Editing a nanobody against a Haliscomenobacter response regulator

The target was a response regulator transcription factor from Haliscomenobacter, possibly a single domain of it. The site was a largely helical surface with adjoining loops, where nonpolar side chains lay among charged ones.

Target sequence: MKILICESEEVLLAAIEFRLRKQGFAVAFCKKKASVEEHVLKEDPDLVLIDLDMGKQSGLEIVRLVQQLQGPKAKTLLLADPDEEEKIVEGFAIGINDFLSKPFKPAELILRVRRILGK

Starting nanobody: QVQLQESGGGLVQAGGSLRLTCALSERFSDSYMVGWFRQPPGKEREFVASLFLDDDSPHYTDSVKGRFTISRDNAENTLYLQMNSLKTEDTAVYYCAAINLEYLGYSEDLDYWGQGTQVTVSS

Co-folded model of the target and the binder:
Amino acid sequence: MKILICESEEVLLAAIEFRLRKQGFAVAFCKKKASVEEHVLKEDPDLVLIDLDMGKQSGLEIVRLVQQLQGPKAKTLLLADPDEEEKIVEGFAIGINDFLSKPFKPAELILRVRRILGK
Amino acid sequence: QVQLQESGGGLVQAGGSLRLTCALSERFSDSYMVGWFRQPPGKEREFVASLFLDDDSPHYTDSVKGRFTISRDNAENTLYLQMNSLKTEDTAVYYCAAINLEYLGYSEDLDYWGQGTQVTVSS
Repeated sequence: MKILICESEEVLLAAIEFRLRKQGFAVAFCKKKASVEEHVLKEDPDLVLIDLDMGKQSGLEIVRLVQQLQGPKAKTLLLADPDEEEKIVEGFAIGINDFLSKPFKPAELILRVRRILGK
Repeated sequence: QVQLQESGGGLVQAGGSLRLTCALSERFSDSYMVGWFRQPPGKEREFVASLFLDDDSPHYTDSVKGRFTISRDNAENTLYLQMNSLKTEDTAVYYCAAINLEYLGYSEDLDYWGQGTQVTVSS
């Protein structure tokens, strides 16, 4: 199972990668919106984890792009700040599988990832 | 008061080596990572390498993999960065840091930073 992490903040990215790799997931990174198409096509991930804050709040644009590229099999998990309720609602309308509100515990991330992936 | 003190910076020719040292004034819990960040001239501070304290696993940014090695001496409470095959692109101020990972996306007021040490790689 491969997870693509779309996150521009280096410490958060490293911490998420560490936790997912300890659970046996293969992990790839995308730090810029401009690179998302390349990484999705190259990696063909089973889940895309997307921070809404990535690239000046361009996370929903990334969700739409992932769904365009992967079609009905696309699985997406959003990371959001607590005050982004409207964007989270829009994300579900677009078709995201779930979200995490920052700050979150590593265990919460793992539980959502496993549920989305059926593990 | 928590203090992180870097040393070992300096001027080095491309292809050379330096070893950075960070003295930690306190021992951090397993919920921390300790590591190195750098700020190149005119750029934002960027991640270099870290150790996750729950299992000492190292993590490196891609541009330093195979050239840099992070390690620690638990008895001396000291973090190291061995930098080999240095490139002019490695020129930066290097910072030691202890970053709290109990909650991800967490406020920075539980993180600790050193003052930085200059590394200059000449061609």

Every structure and binding outcome described here was computed, not measured. Residues are numbered sequentially along each chain, not by an antibody scheme.

In the starting model, the binder's CDR2 covered target Ala14, Ala15 and Phe18 and formed salt bridges with target Lys22. CDR3 lay along target residues 103 to 106, with a backbone hydrogen bond between binder Leu104 and target Phe104. Each trial edited the template, meaning the best design so far, and was compared with it.

Trial 1 changed serine 57 to alanine in CDR2, and glutamate 102 to valine and glycine 105 to leucine in CDR3. The predicted effect was strongly negative. All three original residues had only grazed the target, and the variant could not be placed reliably. Leucine may have been too bulky beside target Leu12, Lys102 and Pro103, but no edit was tested alone.

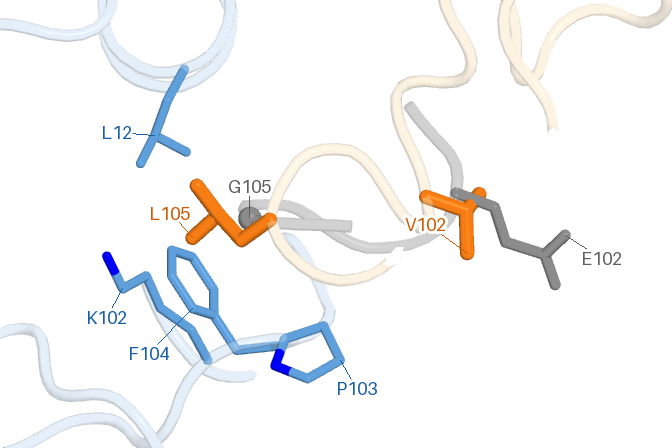
Glycine 105 to leucine and glutamate 102 to valine, overlaid on the earlier pose, with old side chains gray, new ones orange, and target Leu12, Lys102, Pro103 and Phe104 blue. The close-ups each come from a single predicted structure, whose polar contacts are dashed; the text goes by what most predictions agree on, which may be fewer bonds.

Trial 2 changed methionine 33 to glutamine in CDR1, with phenylalanine 52 to leucine and serine 57 to isoleucine in CDR2. It underperformed in silico. Binder Met33 had rested on target Val11, and binder Phe52 on target Ala14, Ala15 and Phe18. No dependable pose emerged, so poorer coverage of this nonpolar patch was only a possible cause.

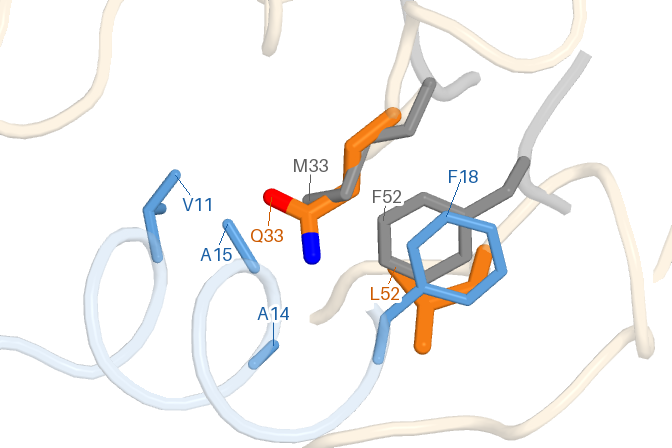
Phenylalanine 52 to leucine and methionine 33 to glutamine, with target Val11, Ala14, Ala15 and Phe18.

Trial 3 combined aspartate 54 to histidine in CDR2 with tyrosine 103 to tryptophan and tyrosine 106 to glutamate in CDR3. The variant was expected to be a much weaker binder. The edits removed an acid paired with target Lys22 and replaced both rings lying against target Pro103. Either change could have mattered, but the new binding geometry was uncertain.

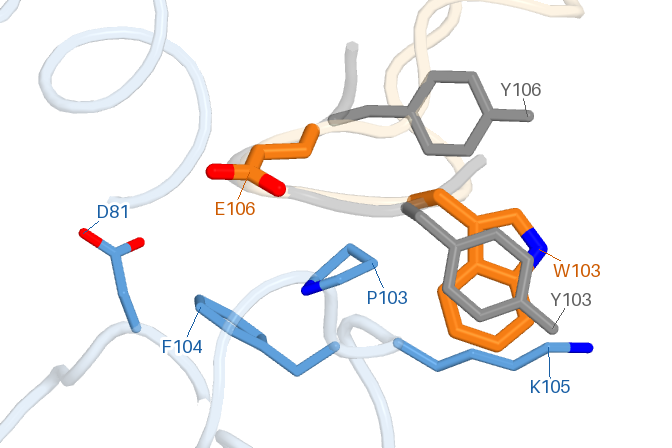
Tyrosine 103 to tryptophan and tyrosine 106 to glutamate, with target Asp81, Pro103, Phe104 and Lys105.

Trial 4 changed phenylalanine 52 to tyrosine, aspartate 55 to glutamine and serine 57 to leucine, all in CDR2. The predicted effect was negative. Binder Asp55 had formed a salt bridge with target Lys22, which neutral glutamine could not reproduce, and tyrosine added a hydroxyl at a nonpolar contact. Without a reliable pose, both explanations remained tentative.

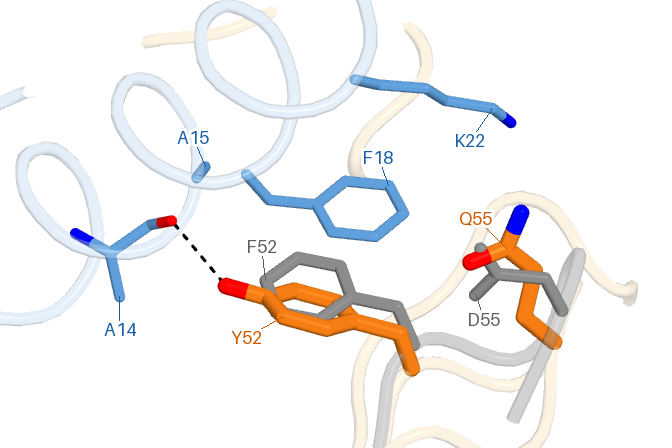
Phenylalanine 52 to tyrosine and aspartate 55 to glutamine, with target Ala14, Ala15, Phe18 and Lys22.

Trial 5 changed isoleucine 99 to proline, leucine 101 to tyrosine and glutamate 102 to valine in CDR3. It underperformed badly in silico. Binder Leu101 had sat against target Ala15, while binder Ile99 brushed target Val11. The variant found no convincing placement, perhaps because proline or the larger ring distorted the loop.

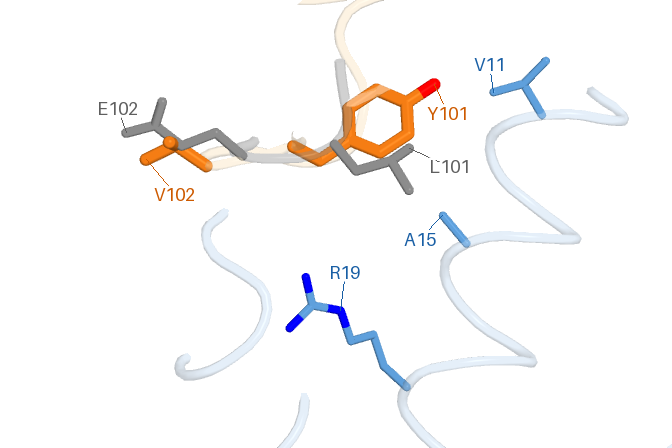
Leucine 101 to tyrosine and glutamate 102 to valine, with target Val11, Ala15 and Arg19.

Trial 6 changed phenylalanine 52 to arginine, aspartate 55 to glutamate and serine 57 to phenylalanine. The predicted effect was about neutral, and the template was kept. In a shifted pose, binder Arg52 paired with target Glu17, and binder Glu55 paired with target Arg21 while lying near the like charge of Glu17. Binder Phe57 found no steady partner, and binder Asp54 lost target Phe18 and Lys22. Gains and losses apparently cancelled.

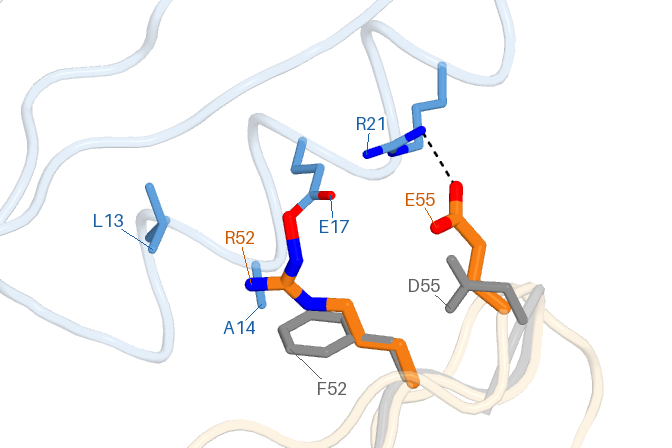
Phenylalanine 52 to arginine and aspartate 55 to glutamate, overlaid on the new pose, with target Leu13, Ala14, Glu17 and Arg21.

Trial 7 changed only phenylalanine 52 to tryptophan. This variant was expected to be a weaker binder. It had no trustworthy pose, suggesting that the larger ring fitted poorly where phenylalanine had met target Ala14, Ala15 and Phe18.

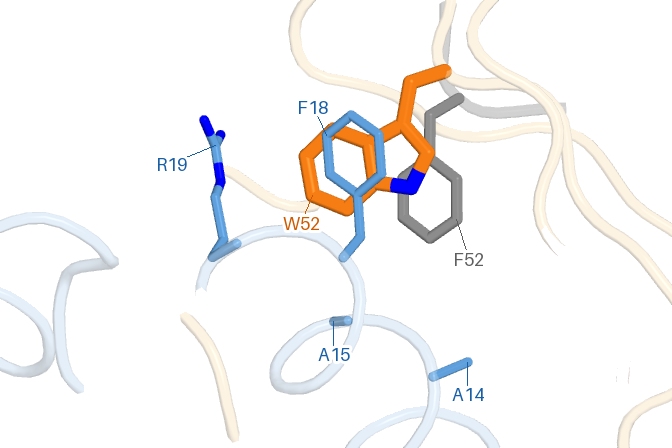
Phenylalanine 52 to tryptophan, with target Ala14, Ala15, Phe18 and Arg19.

Trial 8 changed methionine 33 to leucine, phenylalanine 52 to isoleucine and serine 57 to phenylalanine. It outperformed the template by a wide margin in silico and replaced it. Binder Leu33 kept the contact with target Val11, binder Ile52 retained only target Phe18, and binder Phe57 lay against target Arg21. Binder Asp30 gained target Phe18 and a backbone hydrogen bond with target Arg19, while binder Asp54 lost its contacts. A compact residue at 52 may have let the new ring reach the arginine, a favorable partner for aromatics, but the credit belonged to the three edits together.

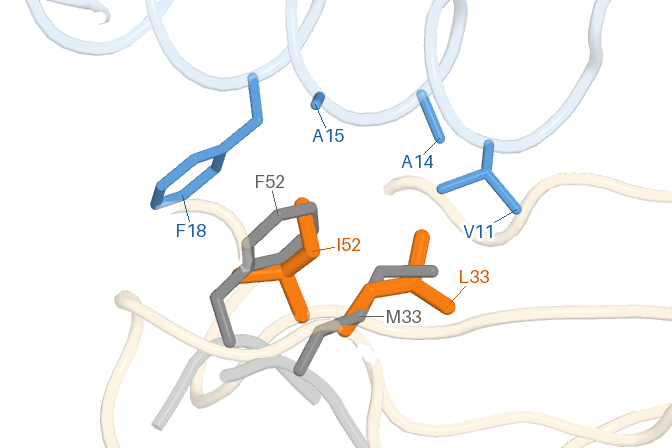
Phenylalanine 52 to isoleucine and methionine 33 to leucine, with target Val11, Ala14, Ala15 and Phe18.

Trial 9 changed glutamate 102 to serine. The predicted effect was negative. Both side chains only skimmed target Lys105 and Pro106, so direct contacts explained little, although the acid may have offered some attraction to the lysine. Elsewhere, binder Asp30 disengaged while binder Asp54 and Asp55 gained salt bridges.

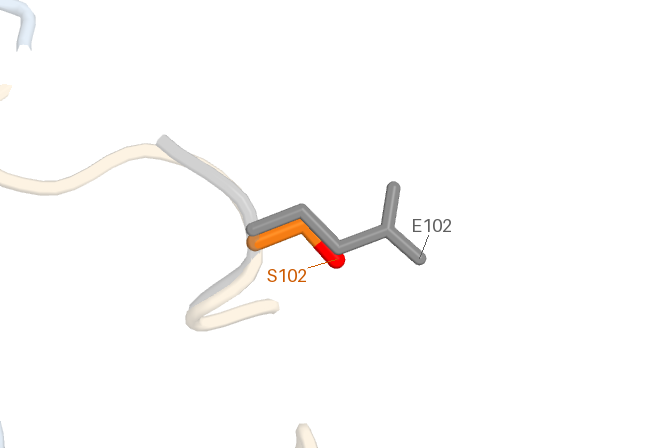
Glutamate 102 to serine, with no target residue near enough to draw.

Trial 10 changed aspartate 30 to arginine and serine 31 to arginine in CDR1, plus aspartate 55 to alanine. The result was expected to be a far weaker binder. Binder Arg30 lost the aspartate's contacts with target Phe18 and Arg19, and binder Arg31 sat close to that same arginine. Binder Ala55 still touched target Phe18. Charge repulsion was a plausible contributor.

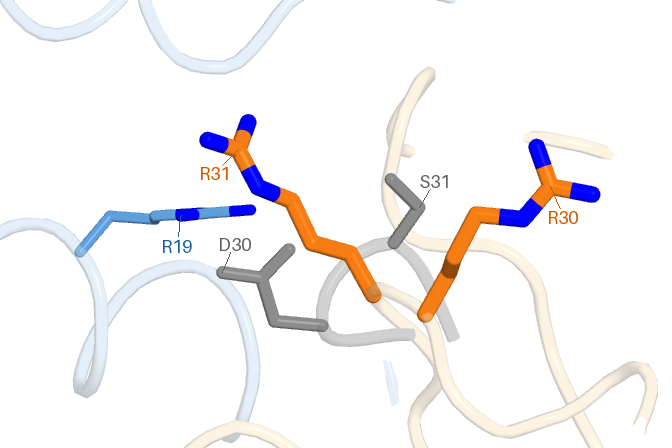
Aspartate 30 to arginine and serine 31 to arginine, overlaid on the new pose, with target Arg19.

Trial 11 changed tyrosine 103 to phenylalanine. It underperformed heavily in silico. Either ring lay against target Lys105, but binder Asp30 and Leu33 lost their contacts, even as CDR2 gained salt bridges. The hydroxyl appeared to matter, though the contacts did not show why.

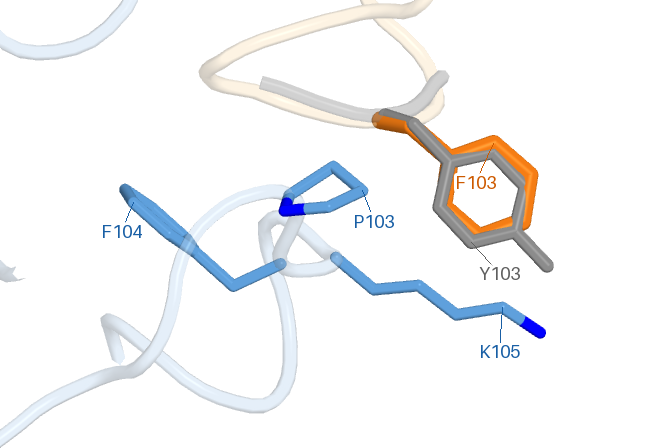
Tyrosine 103 to phenylalanine, with target Pro103, Phe104 and Lys105.

Trial 12 changed leucine 110 to proline in CDR3. The predicted effect was positive, and the variant became the template. Neither residue contacted the target steadily, so proline probably acted indirectly, perhaps by restraining the loop. Binder Phe57 gained target Glu17 and Phe18, and binder Asp54 returned to that phenylalanine. Binder Asp30 and Leu33 lost their contacts here too, so those losses alone were unlikely to explain trials 9 and 11.

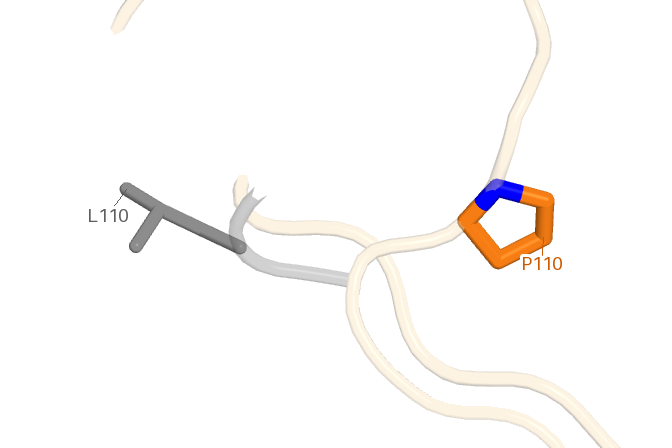
Leucine 110 to proline, overlaid on the new pose, with no target residue near enough to draw.

Trial 13 changed leucine 33 to alanine, phenylalanine 57 to tyrosine and tyrosine 103 to histidine. The predicted effect was sharply negative. Binder Tyr57 kept its packing and added a hydrogen bond to target Glu17, and binder His103 still met target Lys105. Binder Ala33 lost a light touch on target Val11, and binder His59 lost packing against target Glu10. Given trial 11, replacing Tyr103 was a reasonable suspect.

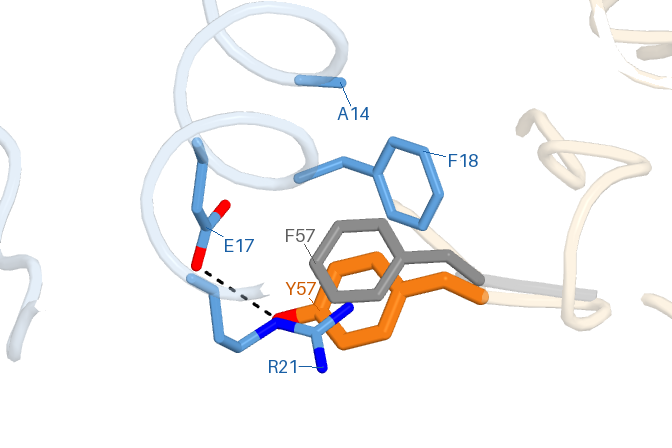
Phenylalanine 57 to tyrosine, with target Ala14, Glu17, Phe18 and Arg21.

Trial 14 changed phenylalanine 28 to methionine in CDR1, along with aspartate 54 to glutamate and tyrosine 106 to asparagine. The variant was expected to be a stronger binder, and all three edits were carried forward. Binder Glu54 stayed against target Phe18 and added salt bridges with target Arg19 and Lys22. Binder position 28 still had no steady contact, and binder Asn106 kept target Pro103. Glutamate's longer reach was the most visible explanation, though it was not isolated.

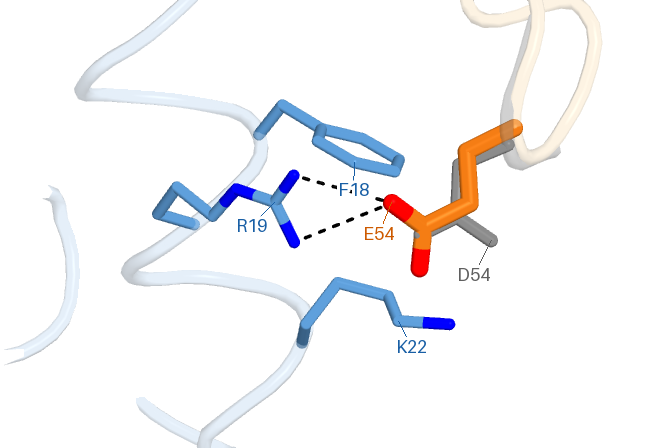
Aspartate 54 to glutamate, with target Phe18, Arg19 and Lys22.

Trial 15 changed valine 34 to leucine in CDR1, isoleucine 52 to phenylalanine in CDR2 and glutamate 108 to proline in CDR3. It greatly underperformed in silico. Binder Phe52 regained target Ala14 and Ala15, binder Pro108 traded a like-charge contact with target Glu9 for packing against target Val11, and binder position 34 stayed out of the interface. Binder Asn106 left target Pro103 for new hydrogen bonds, while binder Asp55 lost its salt bridge with target Lys22. The local gains may have cost the overall fit.

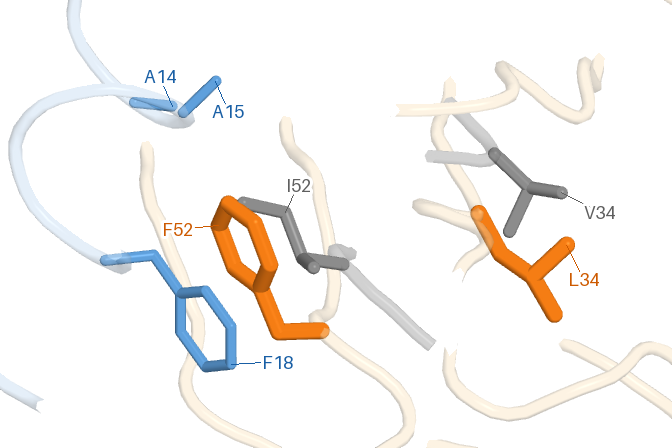
Isoleucine 52 to phenylalanine and valine 34 to leucine, with target Ala14, Ala15 and Phe18.

The best design was the template from trial 14, which held the edits of trials 8, 12 and 14 and was predicted to far outperform the start.

Final nanobody: QVQLQESGGGLVQAGGSLRLTCALSERMSDSYLVGWFRQPPGKEREFVASLILEDDFPHYTDSVKGRFTISRDNAENTLYLQMNSLKTEDTAVYYCAAINLEYLGNSEDPDYWGQGTQVTVSS

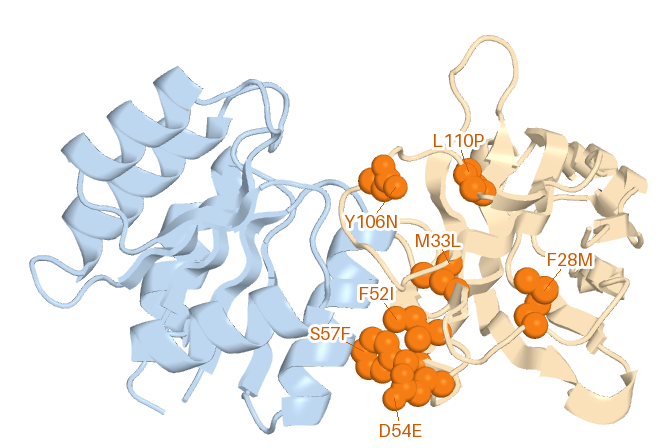
The final complex, with the target pale blue, the binder pale orange and side chains that differ from the start as orange spheres.

The predictions favored a binder whose CDR2 surrounded target Phe18, with a compact nonpolar residue at 52, phenylalanine at 57 against target Glu17 and Arg21, and acids at 54 and 55 facing target Lys22, the longer Glu54 also reaching target Arg19. In CDR3 they favored Glu102, Tyr103 against target Lys105, and Pro110 away from the interface. The best model also retained binder Leu101 and Leu104 on target Ala15, the backbone bond to target Phe104, binder Phe47, His59 and Thr61 around target Glu10, and binder Asp62 paired with target Lys31.

Single edits argued against tryptophan at binder position 52, serine at 102 and phenylalanine at 103. With less certainty, the predictions also disfavored positive charge near target Arg19. Extra salt bridges or hydrogen bonds did not by themselves ensure stronger predicted binding.